Side-chain swaps in a nanobody against a bacterial amidohydrolase

The starting design is a 120-residue nanobody that sits with all three of its CDR loops against a patch of helix and loop on a bacterial amidohydrolase. All structures here are predicted, and each verdict on binding is computed from them rather than measured.

Starting nanobody: QVQLVESGGALVQPGGSLRLSCAASGRGFRKMFMRWYRQAPGKEREWVAYIFSLIGLTLYEDSVKGRFTISRDDARNTVYLQMNSLKPEDTAVYYCAATRIIDGVKKTYWGQGTQVTVSS

Target amidohydrolase: MDCWVNTNLGAPEGDANYLFPGLAERWARGTTLSQLCDEMDAAGIEKAVLVSGYGTGDTLSWVKDAVNRFPERFAASHIIDPRQGMDAVRLVDSLVRNDGYRLIRMMALMTQKPYDDAIYFPIYSKCAELGVPVSVNVGFPGPRVPSKCQDPFALDEVCHFFPELKIIMAHGGEPWTDLCVKLMLKWPNLFYMTSAFAPKHIPAAIIRYLNTRGADRIMWASDYPVLTFERCMKEIAGLEIRDEETLAKFVAENARKLFFSA

Co-folded model of the target and the binder:
Amino acid sequence: MDCWVNTNLGAPEGDANYLFPGLAERWARGTTLSQLCDEMDAAGIEKAVLVSGYGTGDTLSWVKDAVNRFPERFAASHIIDPRQGMDAVRLVDSLVRNDGYRLIRMMALMTQKPYDDAIYFPIYSKCAELGVPVSVNVGFPGPRVPSKCQDPFALDEVCHFFPELKIIMAHGGEPWTDLCVKLMLKWPNLFYMTSAFAPKHIPAAIIRYLNTRGADRIMWASDYPVLTFERCMKEIAGLEIRDEETLAKFVAENARKLFFSA
Amino acid sequence: QVQLVESGGALVQPGGSLRLSCAASGRGFRKMFMRWYRQAPGKEREWVAYIFSLIGLTLYEDSVKGRFTISRDDARNTVYLQMNSLKPEDTAVYYCAATRIIDGVKKTYWGQGTQVTVSS
Repeated sequence: MDCWVNTNLGAPEGDANYLFPGLAERWARGTTLSQLCDEMDAAGIEKAVLVSGYGTGDTLSWVKDAVNRFPERFAASHIIDPRQGMDAVRLVDSLVRNDGYRLIRMMALMTQKPYDDAIYFPIYSKCAELGVPVSVNVGFPGPRVPSKCQDPFALDEVCHFFPELKIIMAHGGEPWTDLCVKLMLKWPNLFYMTSAFAPKHIPAAIIRYLNTRGADRIMWASDYPVLTFERCMKEIAGLEIRDEETLAKFVAENARKLFFSA
Repeated sequence: QVQLVESGGALVQPGGSLRLSCAASGRGFRKMFMRWYRQAPGKEREWVAYIFSLIGLTLYEDSVKGRFTISRDDARNTVYLQMNSLKPEDTAVYYCAATRIIDGVKKTYWGQGTQVTVSS
């Protein structure tokens, strides 16, 4: 199961090309639902969590159509702009109640505020009420923008204040991966997804935690089309995972429990 | 402790078929990652096929895709490699391996190998 699949519709012009040659072109070209299903099938990927609300295209309609056509294959997630106040809160409510959305995502690069800032609390409160998890991007991303706001340390306060809210650290959290592990040890409502890491580059601290006390807390994600499914599955096969049960949790069961259970 | 014994290696003509077996004994076999490797004369040991039974995934080295099939019978504690359309370049000693991490240490158990020779 892939926990982060972009629609790659109408992305803004090309700041990430220096890290990923050809990415802006792939993103601008987009992906049809038929092409996505074919690529998933070729790599043995049964289910995916799709992302709406990123880029300039009509990602909402694309994701809703995909989930309506293949409800056992796809779960919907949306990137929320908490700066929109009560309009953002009402959008979360409608997406979850009316459109069956299973994950709400936030990116501190959008707001330039750390995750314990008051601007996020209306969204945390609504998601806790609805019983829907929240993902938050942590760490230093590739775009050349100030990224101090994505320090995972702020989640110490958030996990304490919202103990019933499931919070997922996304995009790897580098260079703070040891802190991500410590926070997950402390807070039972805190999870991690490996989005934007090629599996062979997953930090050693995360693999060690997965193989020990963290087997129920860590899930795989590609950030497609940044990484291809074929590359991800080949590199996952090379990871030093404890046993088959731990691997099944990492690539399927943890995400299925969060995103595909009633 | 796991012990692995490969069998089924033989001399076959090009285009022929063989089925290799890897019988496992010991505790914890069902939780281990099972793999087939091969080693041609003068070359490094290379992976051939992986089986991830719980997630229903099999992976193959590119040169054997479509010709080889890995399978696992937990009731018999045995892993199989069905090899079809054999070519001279498939000539190698074939090894099965079982891997698990115990107390933070990777443990790999190897069989002694079984010789496969493909020649006219």

Numbering is sequential along each chain, and every residue numbered above 200 is the target's. Target E244 forms a salt bridge with the nanobody's framework residue R72 and hydrogen bonds with the backbones of K31, S53 and L54. Nearby, F33 of CDR1 and Y50, F52 and I55 of CDR2 cover a nonpolar surface that includes target A237 and L247. CDR3 meets the charged loop from E240 to D243 through R100, I101 and K106. Each round alters the best design so far, called the reference, and is judged against it.

1. What does I101A do in CDR3? It is predicted to weaken binding greatly. I101 lies against target E240 and R242, and its backbone hydrogen bonds to that of R242. With alanine, the nanobody cannot be placed reliably. Alanine has the same backbone groups, so the missing side-chain bulk is the likely cause.

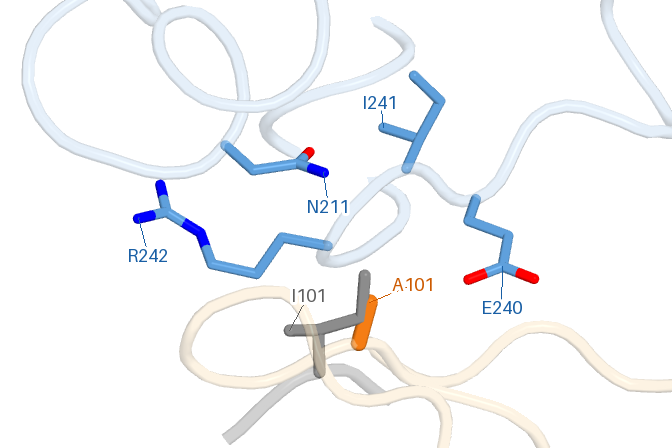
I101A beside target N211, E240, I241 and R242, with the old side chain gray, the new one orange and the target's residues blue. Only one of the repeated predictions is pictured each time, with dashes for its possible hydrogen bonds; some don't hold up in repeat predictions, and the text doesn't count them.

2. How does K106Y, also in CDR3, fare? Predicted affinity falls steeply. K106 rests on target E240 and forms a salt bridge with it, while the tyrosine variant has no dependable pose. A neutral ring cannot supply that charge pairing, which may account for the loss.

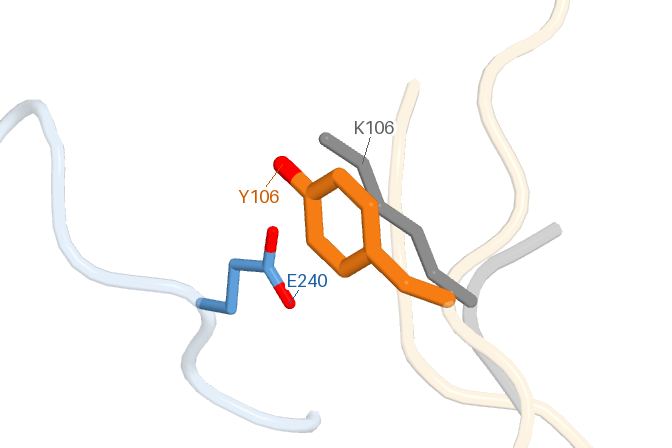
K106Y with target E240.

3. What follows from F33Y in CDR1? The modelled interaction gets weaker. F33 sits among target I241, D243, E244 and L247, and the variant's placement is uncertain. Tyrosine adds only a hydroxyl, so this spot may lack the room or a hydrogen-bonding partner for it.

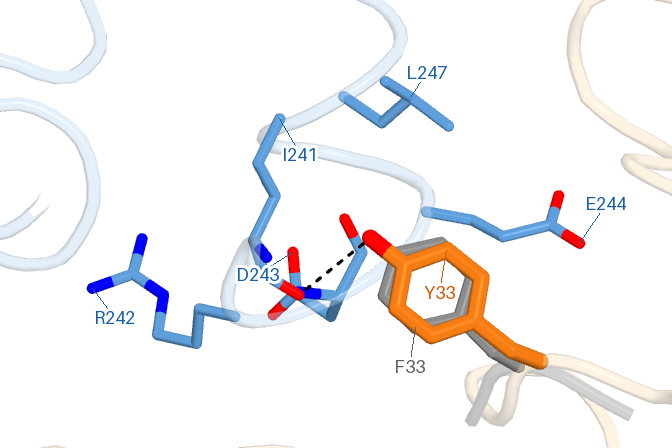
F33Y with target I241, R242, D243, E244 and L247.

4. What if I101D and K106H are made together? The modelled interface deteriorates sharply. The swaps remove the isoleucine lying on target E240 and R242 and the lysine paired with E240, and no convincing pose emerges. Adding an acid while trading lysine for a mostly neutral histidine probably suits this acidic loop poorly, though the two effects cannot be separated.

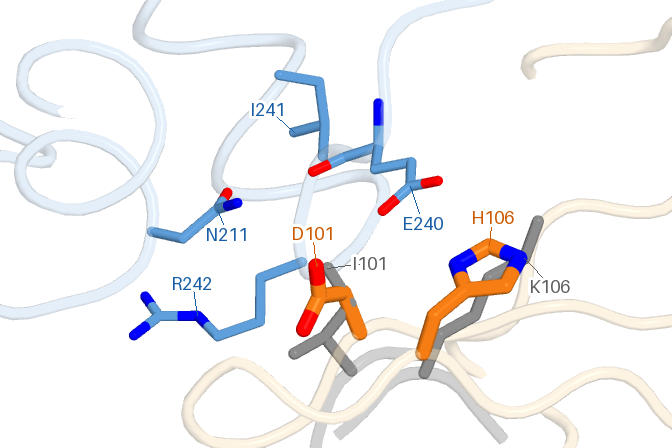
I101D and K106H with target N211, E240, I241 and R242.

5. How does the design respond to F52R in CDR2? This swap is predicted to be harmful. F52 touches target A237 and L247, both nonpolar, and the arginine's contacts cannot be established with confidence. A plausible reason is the cost of drawing a charged group out of water onto a hydrophobic surface.

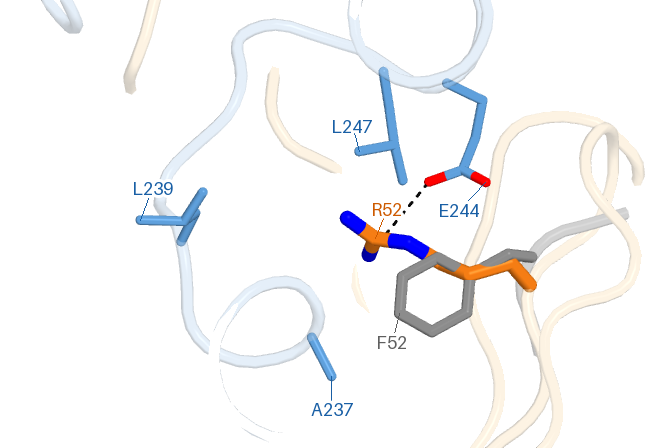
F52R with target A237, L239, E244 and L247.

6. What comes of I101Y? Predicted affinity is about unchanged, and the starting design remains the reference. Tyrosine keeps the backbone hydrogen bond with target R242 and the contact with E240, but leans on I241 in place of R242. Elsewhere, the salt bridge from K106 to E240 is lost. Set beside alanine, this suggests that position 101 needs bulk but accepts different shapes.

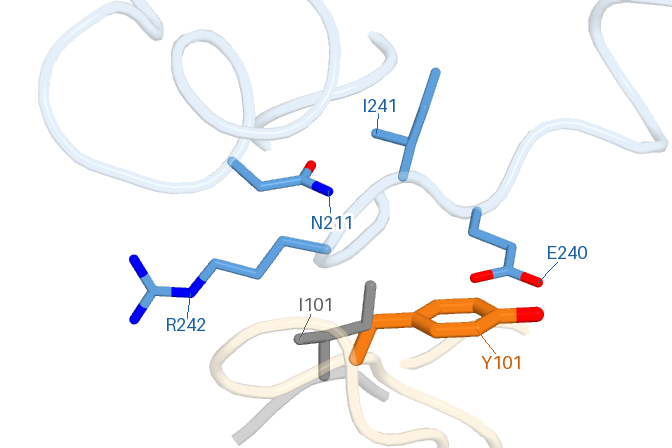
I101Y with target N211, E240, I241 and R242.

7. Where does F33L leave the design? The modelled interaction becomes much weaker. The ring that lay among target I241, D243, E244 and L247 is gone, and no trustworthy pose is found. Leucine is still hydrophobic, so the size and flat shape of phenylalanine appear to matter.

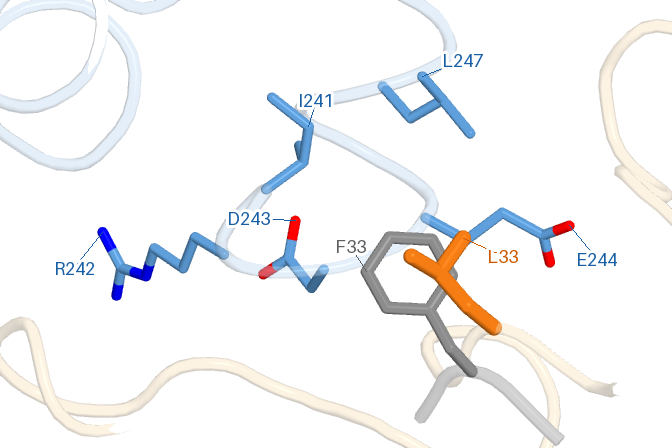
F33L with target I241, R242, D243, E244 and L247.

8. What is the effect of S53H in CDR2? It is predicted to strengthen binding, and this variant becomes the reference. Serine and histidine both hydrogen bond to target E244 through the backbone. No new contact appears, so the contacts do not explain the gain.

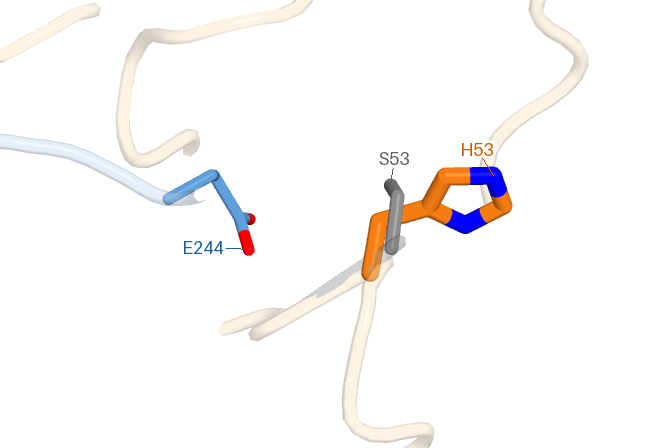
S53H with target E244.

9. With H53 in place, how do L54A and L57Y in CDR2 perform? The modelled interface improves, and both swaps join the reference. A54 keeps its backbone hydrogen bond and contact with target E244 but gives up leucine's contacts with E245 and A248. Where L57 only grazed M233, Y57 lies against both M233 and A237. Broader cover of that nonpolar surface may help, but either swap could be responsible.

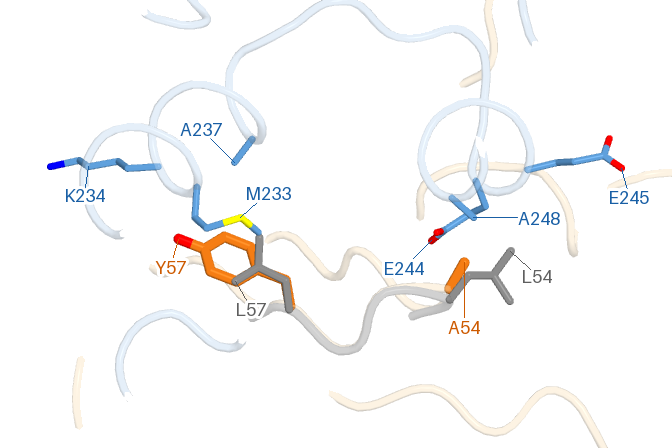
L54A and L57Y with target M233, K234, A237, E244, E245 and A248.

10. What happens when F33R is paired with Y57L? Predicted affinity drops a long way. In the reference, F33 contacts target I241, D243, E244 and L247, and Y57 covers M233 and A237; the variant has no reliable placement. Earlier swaps at position 33 make arginine the main suspect, although this round does not isolate it.

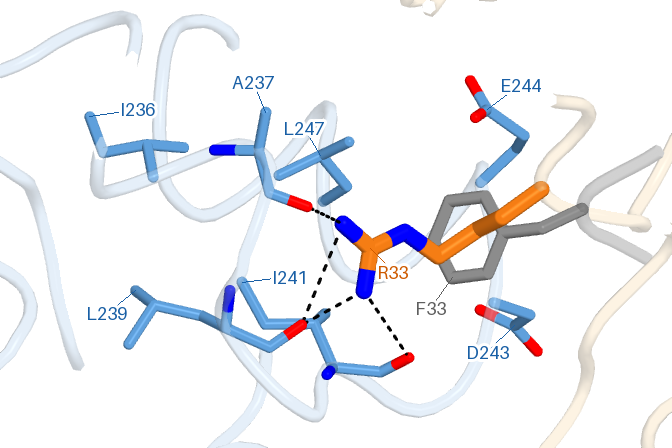
F33R with nearby target residues, including I241, D243, E244 and L247.

11. What about Y57I alone? It is predicted to weaken binding, so Y57 stays. Isoleucine still reaches target M233 but not A237. Its neighbors also shift: I55 picks up A237, the packing of A54 moves from E244 to L247 and A248, and K106 loses its salt bridge with E240. The decline could come from the smaller side chain's reach or from this wider rearrangement.

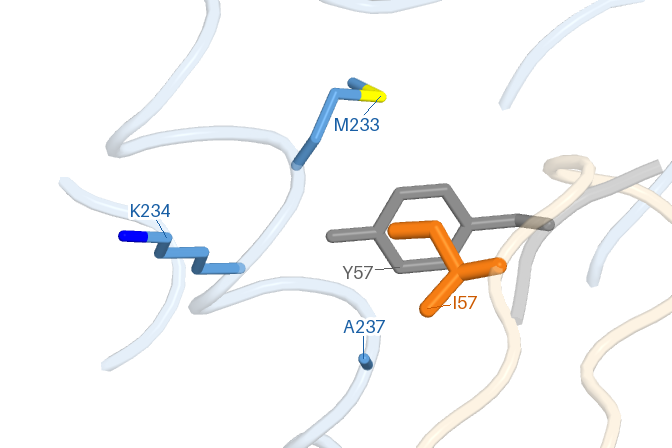
Y57I with target M233, K234 and A237.

12. How does L59Y in CDR2 combine with R100D and K106E in CDR3? The set is predicted to be very harmful. L59 only brushes target A237, whereas R100 forms a salt bridge with D243, despite lying near the like-charged R242, and K106 pairs with E240. The variant's pose is uncertain. Acids facing acids would probably repel, though no single swap can be assigned the loss.

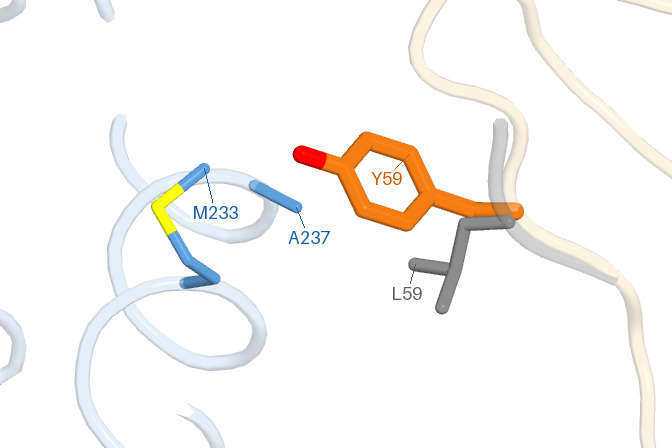
L59Y with target M233 and A237, the variant overlaid on the earlier design's pose.

13. What results from I51F and F52N in CDR2 together with I101L? The modelled interface deteriorates severely. I51 has only a glancing contact with target E244, but F52 covers A237 and L247, and I101 lies along E240 and R242. The new side chains cannot be located with confidence. Polar asparagine may suit the surface under F52 poorly, as arginine seemed to, but the other swaps could also contribute.

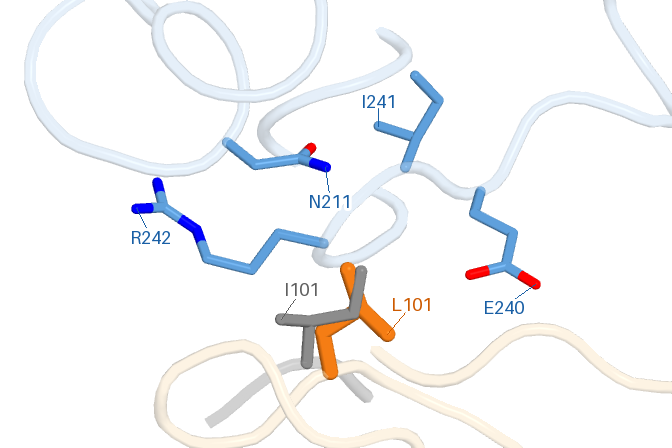
I101L with target N211, E240, I241 and R242.

14. What does A54K bring? It is predicted to be harmless but no real help, so the reference keeps A54. Lysine retains the backbone hydrogen bond and contact with target E244, reaches E245 and A248, and forms a salt bridge with E253. Meanwhile K31 loses the salt bridge it makes with E245 in the reference, so gains and losses may cancel.

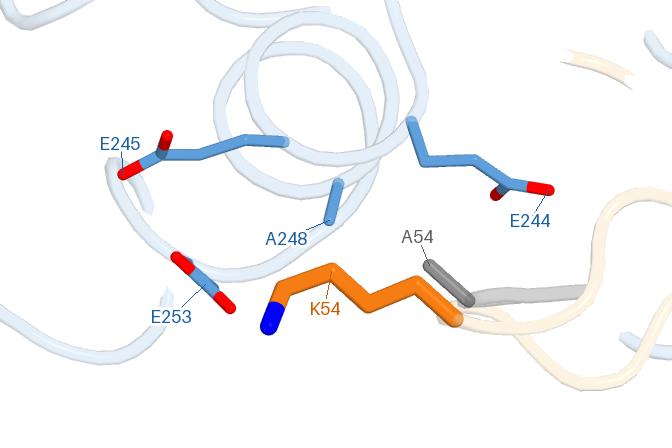
A54K with target E244, E245, A248 and E253.

15. How does M32F in CDR1 fare alongside H53S and Y57L? Predicted affinity rises, and all three swaps are kept. F32, like methionine, scarcely meets target E244, and S53 preserves the backbone hydrogen bond to it. L57 only skims M233 and A237, but I55 gains M233. The packing of A54 moves from E244 to L247 and A248, and F33 loses I241. Since the other two swaps restore starting residues, F32 may be helping indirectly by reseating the loops, but it is never tested alone.

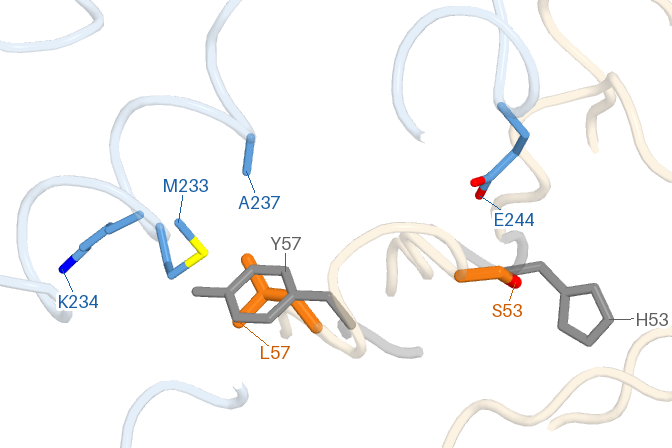
Y57L and H53S with target M233, K234, A237 and E244.

The best design overall comes from round 15. It differs from the start only by M32F and L54A, yet its predicted binding is far stronger and its interface is modelled with confidence.

Final nanobody: QVQLVESGGALVQPGGSLRLSCAASGRGFRKFFMRWYRQAPGKEREWVAYIFSAIGLTLYEDSVKGRFTISRDDARNTVYLQMNSLKPEDTAVYYCAATRIIDGVKKTYWGQGTQVTVSS

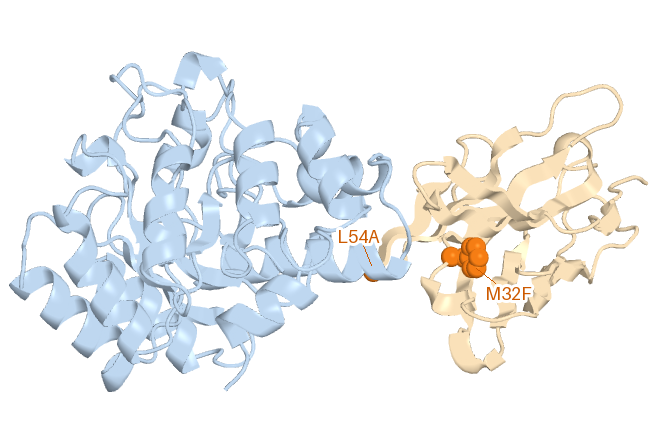
The whole final complex, with the target pale blue, the nanobody pale orange and the side chains that differ from the start as orange spheres.

Against this target, the predictions favor a binder that holds E244 with a salt bridge from R72 and backbone hydrogen bonds from positions 31, 53 and 54. Next to this anchor they favor nonpolar cover: F33 on target L247, F52 on A237, and I55 across M233, I236, A237, L247 and V251. Position 101 does best with a bulky side chain such as isoleucine or tyrosine, its backbone paired with that of target R242. Positive charges at K31, R100 and K106 complement target E245, D243 and E240, respectively.

The top-ranked model combines F32 with A54, although lysine at 54 does about as well where it is tried, and neither H53 nor Y57 is required. The predictions argue against replacing F33, even with a similar residue, putting a charge at 52, shrinking 101 to alanine, trading Y57 for isoleucine or removing the positive charge at 106. They also disfavor acids in CDR3 facing the target's acidic loop, though that evidence comes only from combined swaps.